The target was a TusA family sulfurtransferase from the TACK group: MDIEKLDVRGKMCPLPVAFTKRKLDAMASGQLLEVTGEGELEFDNVQRWVKNQGHEVVEASRSGGEFKVLVKKR

The starting binder was an antibody Fv: VH: EVQLVESGGGLVQPGGSLRLSCATSGYTLTNTYMHWMRQAPGKGLEWVAGIIAEDGRTSYADSVKGRFTISVDKSKNTLYLQMNSLRAEDTAVYYCARQDWNVDGDPFTIKLVWGQGTLVTVSS VL: DIQMTQSPSSLSASVGDRVTITCRASQDIFFVLNWYQQKPGKAPKLLIYYADSLESGVPSRFSGSGSGTDYTLTISSLQPEDFATYYCQQVYEPPFTFGAGTKVEIK

Predicted structure:
Amino acid sequence: MDIEKLDVRGKMCPLPVAFTKRKLDAMASGQLLEVTGEGELEFDNVQRWVKNQGHEVVEASRSGGEFKVLVKKR
Amino acid sequence: EVQLVESGGGLVQPGGSLRLSCATSGYTLTNTYMHWMRQAPGKGLEWVAGIIAEDGRTSYADSVKGRFTISVDKSKNTLYLQMNSLRAEDTAVYYCARQDWNVDGDPFTIKLVWGQGTLVTVSS
Amino acid sequence: DIQMTQSPSSLSASVGDRVTITCRASQDIFFVLNWYQQKPGKAPKLLIYYADSLESGVPSRFSGSGSGTDYTLTISSLQPEDFATYYCQQVYEPPFTFGAGTKVEIK
């Protein structure tokens, strides 16, 4: 099963969430999406939105100002 | 309903300074991007500066970088634009605008609410 | 910086006409574009956000479309109150640049 990827580095709120939604809307249930971005606010917003929509945050981490969030589509 | 009221415009000589204020109604400035735009008489719209209210990240148009400073006082729900080293080409109606996003809702809602504007005239 | 090329700069049309205004971005902006209406002496009013989403209270004769670099505002049946100048704005990355505007005059 391939992990879909989305790079939202350099994008400010609400675009990281908006592009995450657009990508997830094109995916099937149970597929994985890795979201790579920047910024603490953007990191918190992506995780919160994903959880509120019923998707699963499989893994979330930050390193060197960048973040990765691994999302499993509900 | 979000409302925005600009103030502080007026007549100022070249090289002078002016501080614009924008009082905004509503809840705390979380998940909010605040903007200043301007429109010279008879001309089109120009984006001037922006600030993410939550964390203070700013951005500026090249035409004003180093001369203008955007800031927000979250306790007063007020946006400011400090304008220094003013030039004749800075003459314009200045608008503030507020862009809220909903972390729990539709992230495609990237719309702006505008104030009524305040006139700045830079002339000898 | 992303340049927004808006056309036409002006047009005249009759009540009931279909009016099309276009904006071209110098790079892909991924639908992150707003359309505004501005009447003389007034602040701009949002019509369309995120390329094709109609703002609350805006008549359904207004619509937006496009993708990539090319975006269009359409007024399906022009009304007398639609006399105004229309602007696009990319909100994808700072500086959040506007098109030069399109002045719509009613014959």

The site combined a loop, Lys11 to Pro14, with helical residues from Leu15 to Arg22 and from Leu41 to Gln53. Binder residues are marked HC (heavy chain) or LC (light chain) and numbered sequentially along each chain; unmarked residues belong to the target. All structures and outcomes were computed rather than measured. Each step was compared with the reference, the best design up to that point.

The first step combined HC p.Pro107His and LC p.Glu93Asp. The proline had rested against Val17, Ala18, Lys21 and Trp49, while the glutamate had grazed Lys11. Introducing the pair raised predicted affinity, and it became the reference. Neither new residue made much contact, but HC Val103 reached Val17 and Trp49, and HC Asp106 gained a backbone hydrogen bond to Gln53. Removing the rigid proline may have let CDR-H3 settle differently.

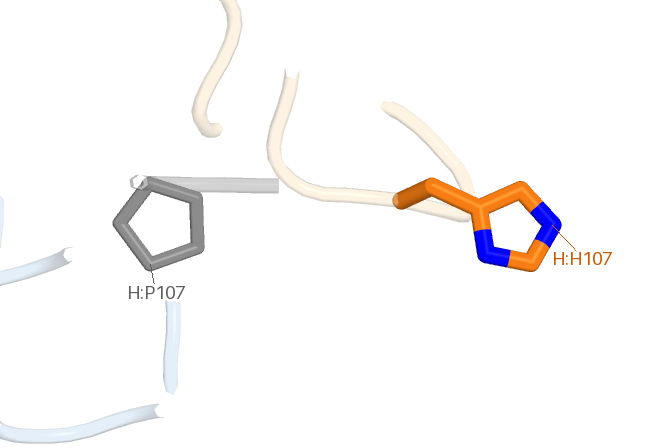
HC p.Pro107His, with the old binder overlaid on the new pose, the old side chain gray, the new one orange and no target residue (blue in these close-ups) near enough to draw. The close-ups each come from a single predicted structure, whose polar contacts are dashed; the description keeps to bonds found in a majority of the models.

Next came HC p.Ile110Leu, LC p.Phe30Leu and LC p.Tyr50Leu. The old residues had, respectively, brushed Pro14, lain against Phe19, and covered Leu15 and Ala18. Here is what the edits did: they sharply lowered predicted affinity. The first two contacts persisted, but LC Leu50 hardly reached its partners, suggesting that a ring filled that space better.

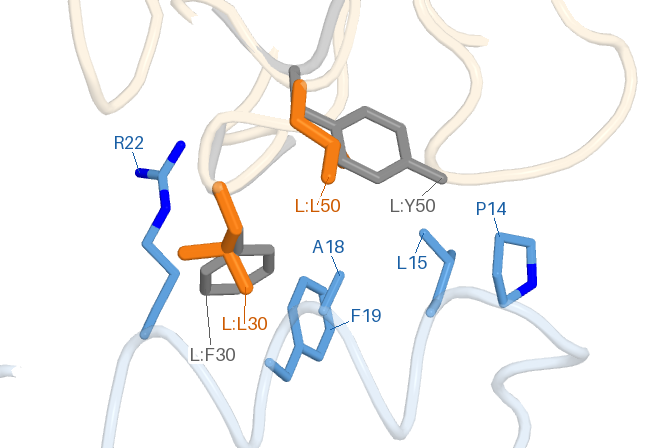
LC p.Tyr50Leu and LC p.Phe30Leu beside Leu15, Ala18 and Phe19.

HC p.Trp101Asn and HC p.Phe108Val changed two CDR-H3 aromatics. The tryptophan had covered Cys13 and Pro14 and hydrogen-bonded to Asn45; the phenylalanine had touched Pro14, Val17, Ala18, Lys21 and Trp49. The edits likely made a much looser binder. HC Asn101 kept only Pro14, and HC Val108 only Pro14 and Ala18, so lost nonpolar burial was a plausible cause.

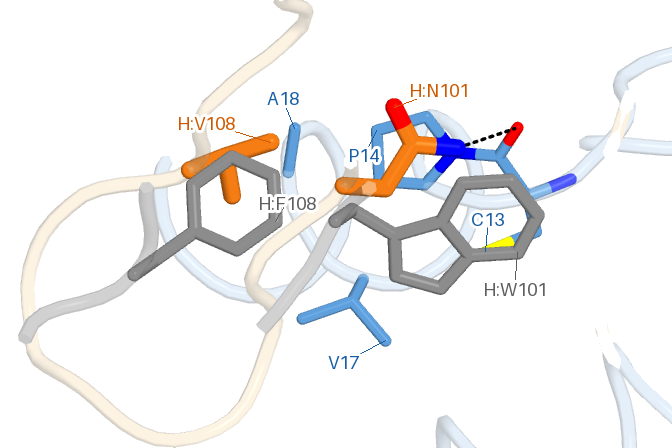
HC p.Phe108Val and HC p.Trp101Asn near Cys13, Pro14, Val17 and Ala18, with the old binder overlaid on the new pose.

HC p.Glu54Trp, HC p.Arg57Asn and LC p.Phe31Trp followed. The glutamate had skimmed Leu41, the arginine had touched Met12 and formed a salt bridge with Glu42, and the phenylalanine had spanned Ala18, Phe19 and Arg22. Predicted affinity turned out far lower. HC Trp54 settled on Leu41, but HC Asn57 lost its hold and LC Trp31 retained only Arg22. The added packing apparently could not offset those losses.

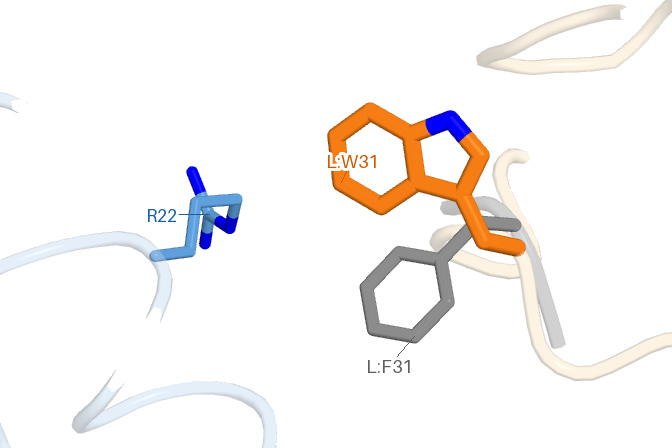
LC p.Phe31Trp beside Arg22, with the old binder overlaid on the new pose.

LC p.Phe30Asp and LC p.Val32Ala altered CDR-L1, where both residues had met Phe19 and the valine also Leu15. Introducing them left predicted affinity about level, and the reference stayed. LC Asp30 still lay against Phe19, LC Ala32 only grazed Leu15, and the salt bridge from LC Asp52 to Arg22 disappeared. Neither original side chain seemed essential.

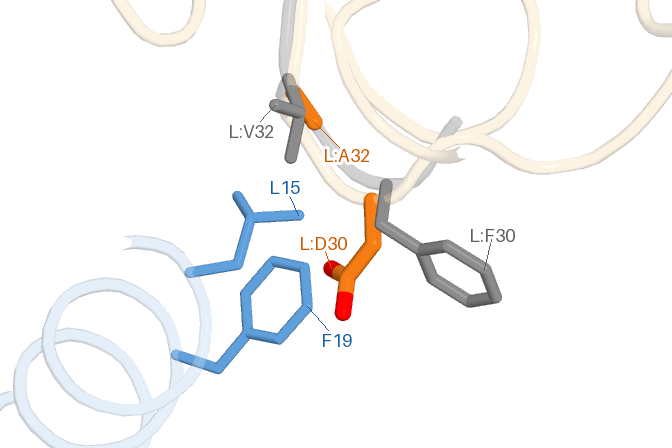
LC p.Val32Ala and LC p.Phe30Asp beside Leu15 and Phe19.

HC p.Glu54Leu, HC p.Asp106Leu and LC p.Phe30Ile replaced a light touch on Leu41, a backbone hydrogen bond to Gln53 and packing on Phe19, respectively. Their computed effect was a large drop in affinity. HC Leu54 met Leu41 and LC Ile30 kept Phe19, but the Gln53 bond vanished, as did the LC Asp52 bridge. Since the previous step had tolerated losing that bridge, a disturbed CDR-H3 was the likelier cause.

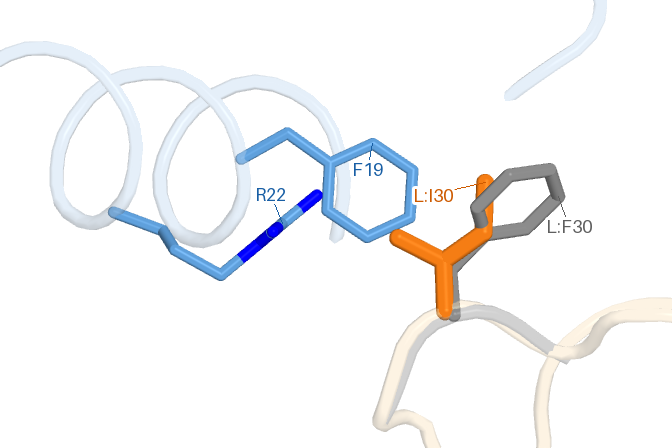
LC p.Phe30Ile beside Phe19 and Arg22.

HC p.Gly105Asp came with LC p.Tyr50Phe and LC p.Tyr92Glu. The glycine backbone had bonded to Gln53, LC Tyr50 had covered Leu15 and Ala18, and LC Tyr92 had touched Phe19 and hydrogen-bonded to Lys11. Together the edits likely made a tighter binder, which became the reference. LC Glu92 formed a salt bridge with Lys11, and HC Asp105 made backbone hydrogen bonds to Trp49 and Gln53. LC Phe50 kept Ala18 and gained a backbone hydrogen bond with Arg22, while HC Asn31 bonded to Asn45. Better polar pairing probably helped, though no edit was isolated.

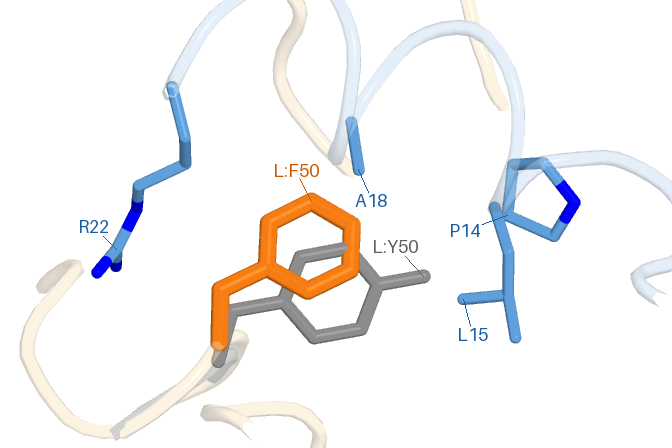
LC p.Tyr50Phe among Pro14, Leu15, Ala18 and Arg22.

HC p.Asn31Asp, HC p.Tyr33Arg and HC p.Trp101Phe came next. The asparagine and tryptophan had both bonded to Asn45, and the tyrosine had rested on Met12. Modelled affinity turned out far lower. HC Asp31 paired with Arg48, HC Arg33 bonded to the Cys13 backbone, and HC Phe101 still covered Cys13 and Pro14. The new polar contacts seemingly did not replace those to Asn45 and Met12.

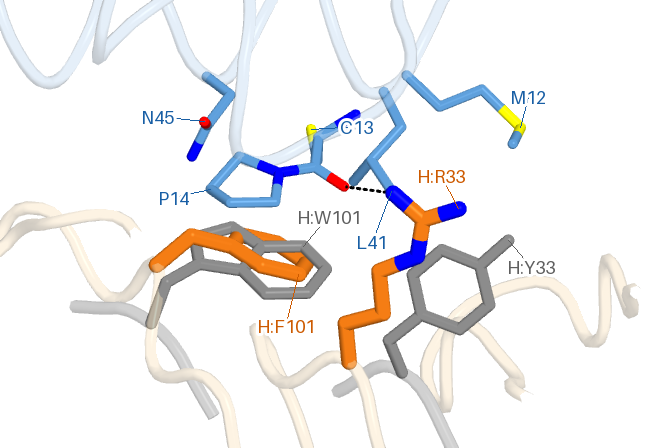
HC p.Trp101Phe and HC p.Tyr33Arg near Met12, Cys13, Pro14 and Asn45.

HC p.Val103Met was paired with HC p.Asp106Gly. The valine had nestled against Asn45, Arg48 and Trp49, with a backbone hydrogen bond to Asn52; the aspartate had only skirted Lys21, Trp49 and Gln53. Introducing these edits lowered predicted affinity. HC Met103 reached Val17 but lost Arg48 and Asn52. HC Gly106 bonded to Gln53, while HC Asp105 lost its backbone bonds. The longer side chain or the flexible glycine may have shifted the loop.

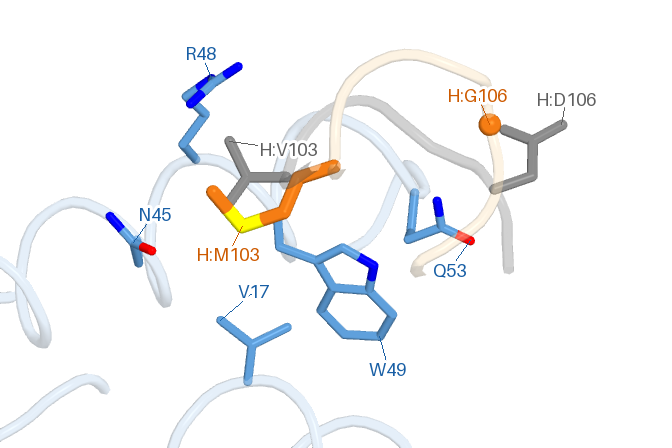
HC p.Val103Met and HC p.Asp106Gly near Val17, Asn45, Trp49 and Gln53.

HC p.Asp55Ile and HC p.Arg57Tyr changed CDR-H2 residues that had, respectively, grazed Leu41 and paired with Glu42. In the model, they cut affinity steeply. HC Ile55 lay on Leu41 and HC Tyr57 on Met12, but the salt bridge was gone, along with the bond from HC Trp101 to Asn45. Again, nonpolar contact seemed a poor exchange for the charge pair.

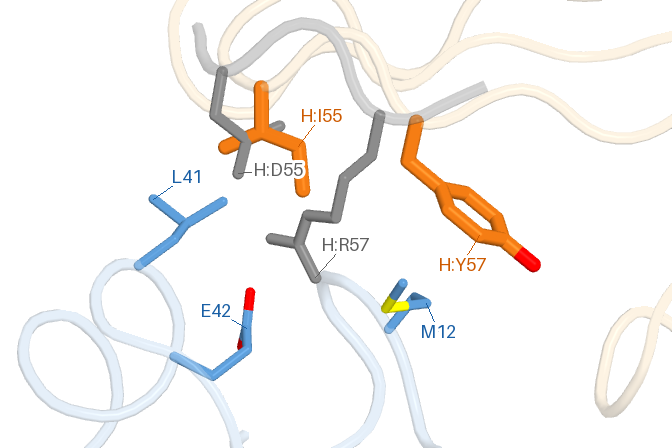
HC p.Arg57Tyr and HC p.Asp55Ile near Met12, Leu41 and Glu42.

HC p.Gln99Asp accompanied HC p.Trp101Phe. The glutamine had just reached Pro14, and the tryptophan had engaged Cys13, Pro14 and Asn45. The result was likely a much looser binder. HC Asp99 made no lasting contact, and HC Phe101 kept the packing without the Asn45 bond. Phenylalanine lacks the indole NH donor, which could explain part of the loss.

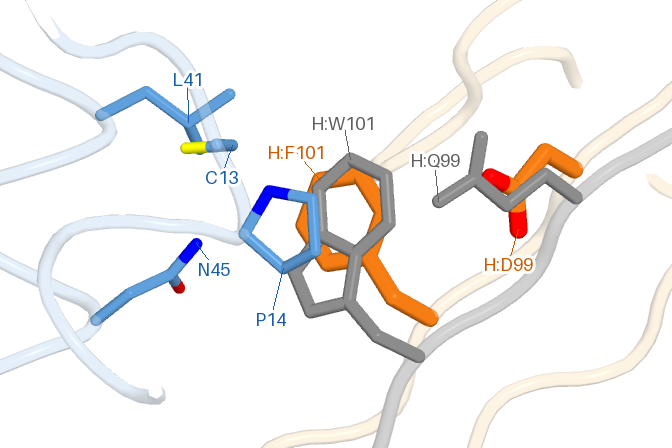
HC p.Trp101Phe and HC p.Gln99Asp near Cys13, Pro14 and Asn45.

HC p.Trp101Phe was then combined with HC p.Val103Tyr and HC p.His107Leu. The tryptophan had bonded to Asn45, the valine had contacted Asn45, Arg48, Trp49 and Asn52, and the histidine had brushed Lys21. Predicted affinity turned out lower. HC Tyr103 supplied its own Asn45 bond, perhaps partly compensating for HC Phe101, but gave up Arg48 and Asn52. HC Leu107 made no steady contact.

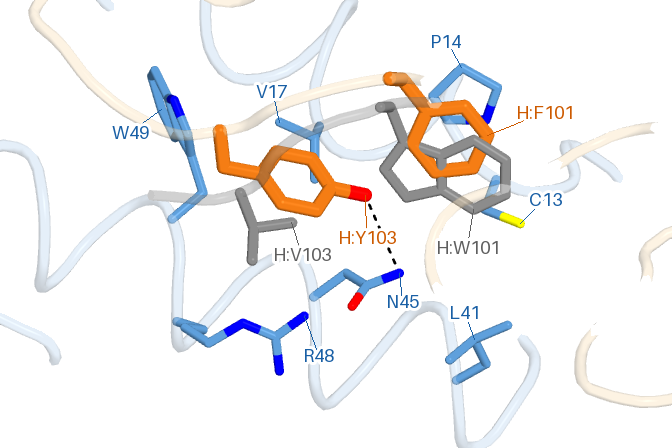
HC p.Val103Tyr and HC p.Trp101Phe near Pro14, Val17, Asn45 and Trp49.

HC p.Phe108Tyr and LC p.Val91Ile were conservative edits. The phenylalanine had covered Pro14, Val17, Ala18 and Trp49, and the valine had skimmed Leu15. Introducing them kept predicted affinity about the same, so the reference stood. HC Tyr108 bonded to the Pro14 backbone but left Trp49, possibly an even trade, while LC Ile91 remained marginal.

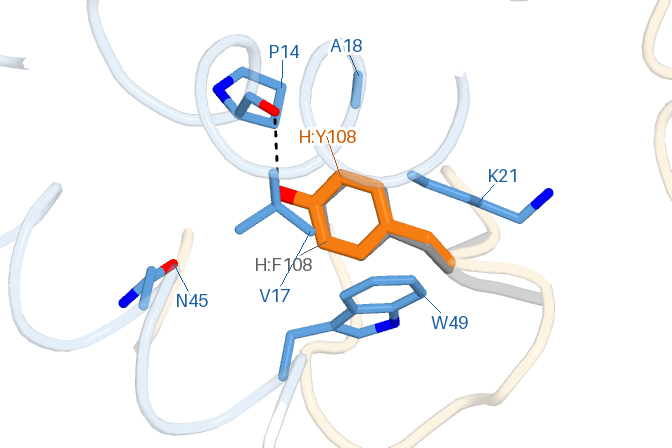
HC p.Phe108Tyr among Pro14, Val17, Ala18 and Trp49.

HC p.Phe108Tyr returned with HC p.Tyr33Arg and LC p.Phe50Arg. The rings at HC 108 and LC 50 had shared Ala18, the latter also contacting Arg22, and HC Tyr33 had rested on Met12. The computed effect was a large loss of affinity. HC Tyr108 held only Val17 and Trp49, HC Arg33 kept Met12 and bonded to the Cys13 backbone, and LC Arg50 disengaged. With tyrosine tolerated earlier, the arginines were the likelier cause, particularly one placed near Arg22.

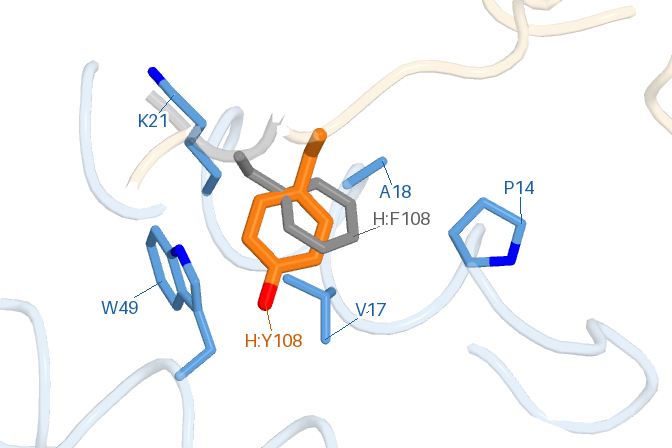
HC p.Phe108Tyr near Pro14, Val17, Ala18 and Trp49.

HC p.Val103Tyr and HC p.Asp105Tyr replaced residues that had made backbone hydrogen bonds, the valine to Asn52 and the aspartate to Trp49 and Gln53. The pair likely made a far looser binder. HC Tyr103 packed broadly and bonded to Asn45, but of those backbone bonds only the one to Gln53 survived. HC Asp104 lost its salt bridge to Arg48, and HC Trp101 its Asn45 bond, suggesting that the bulky rings displaced the loop.

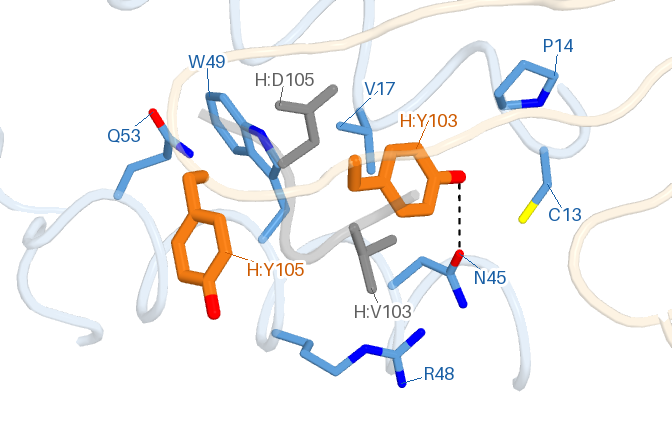
HC p.Val103Tyr and HC p.Asp105Tyr near Asn45, Arg48, Trp49 and Gln53.

HC p.Asp55Gly, HC p.Trp101Asp and LC p.Phe31Asp removed a slight contact with Leu41, a ring on Cys13 and Pro14, and a ring on Ala18, Phe19 and Arg22. Predicted affinity turned out far lower. The complex could not be modelled reliably, so new contacts were unknown, though charges were presumably ill suited to those largely nonpolar patches.

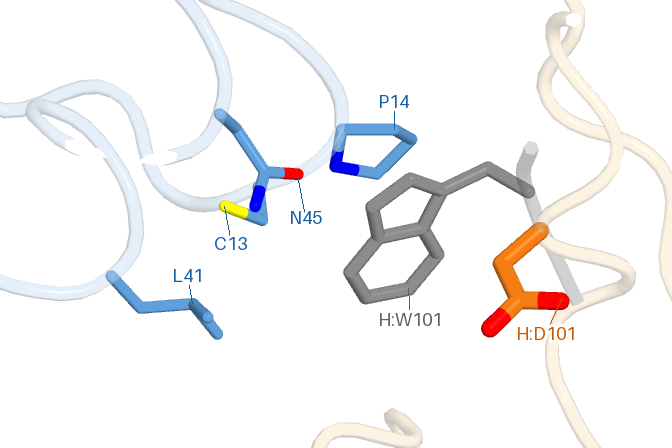
HC p.Trp101Asp near Cys13, Pro14, Leu41 and Asn45, with the variant overlaid on the earlier design's pose.

HC p.Tyr33Arg, HC p.Ile52Gly and LC p.Pro94Ile changed residues around Met12, which the first two had pressed against and the proline had grazed. Introducing them lowered predicted affinity. HC Arg33 kept Met12 and bonded to the Cys13 backbone, but the other two made no stable contact, and HC Asp55 moved near the like-charged Glu42. Thinner cover over Met12 and that repulsion may both have contributed.

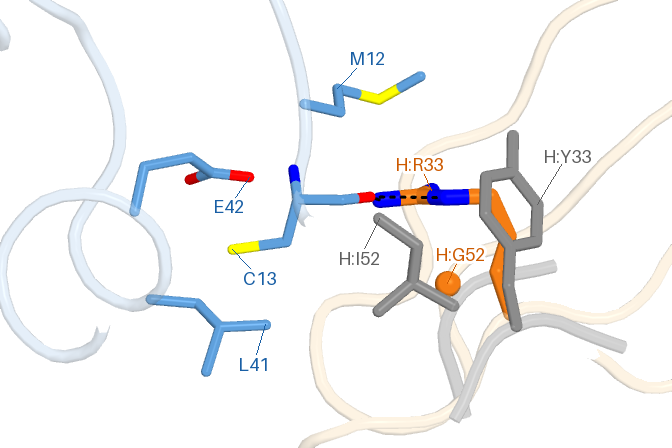
HC p.Tyr33Arg and HC p.Ile52Gly near Met12, Cys13 and Glu42.

The best design came from the seventh step and carried HC p.Gly105Asp, HC p.Pro107His, LC p.Tyr50Phe, LC p.Tyr92Glu and LC p.Glu93Asp. Its interface was modelled with confidence, and its predicted binding was far better than the starting binder's.

Its sequence was: VH: EVQLVESGGGLVQPGGSLRLSCATSGYTLTNTYMHWMRQAPGKGLEWVAGIIAEDGRTSYADSVKGRFTISVDKSKNTLYLQMNSLRAEDTAVYYCARQDWNVDDDHFTIKLVWGQGTLVTVSS VL: DIQMTQSPSSLSASVGDRVTITCRASQDIFFVLNWYQQKPGKAPKLLIYFADSLESGVPSRFSGSGSGTDYTLTISSLQPEDFATYYCQQVEDPPFTFGAGTKVEIK

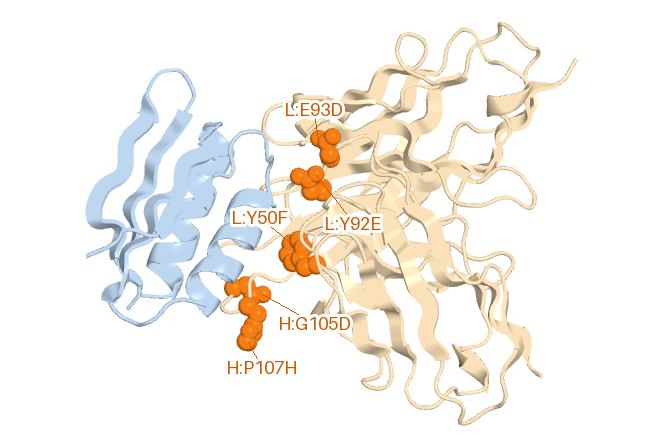
The whole final complex, with the target pale blue, the binder pale orange and the side chains that differ from the start as orange spheres.

Although edits were always tested in groups, the predictions favored a consistent pattern. CDR-H3 carried the center, with tryptophan at HC 101 to cover Cys13 and Pro14 and bond to Asn45, compact valine at HC 103, and an aromatic at HC 108 over Val17 and Ala18. HC Asp105 supplied backbone bonds to Trp49 and Gln53. HC Tyr33 and HC Ile52 covered Met12, and phenylalanines at LC 31 and LC 50 suited the helix around Ala18. Opposite charges completed the site: HC Arg57 with Glu42, HC Asp104 with Arg48, and LC Glu92 with Lys11. LC 30, LC 32 and LC 91 tolerated some change. The predictions argued against replacing HC Trp101, enlarging HC Val103, placing arginine at HC 33 or LC 50, and trading polar contacts for hydrophobic packing on Leu41.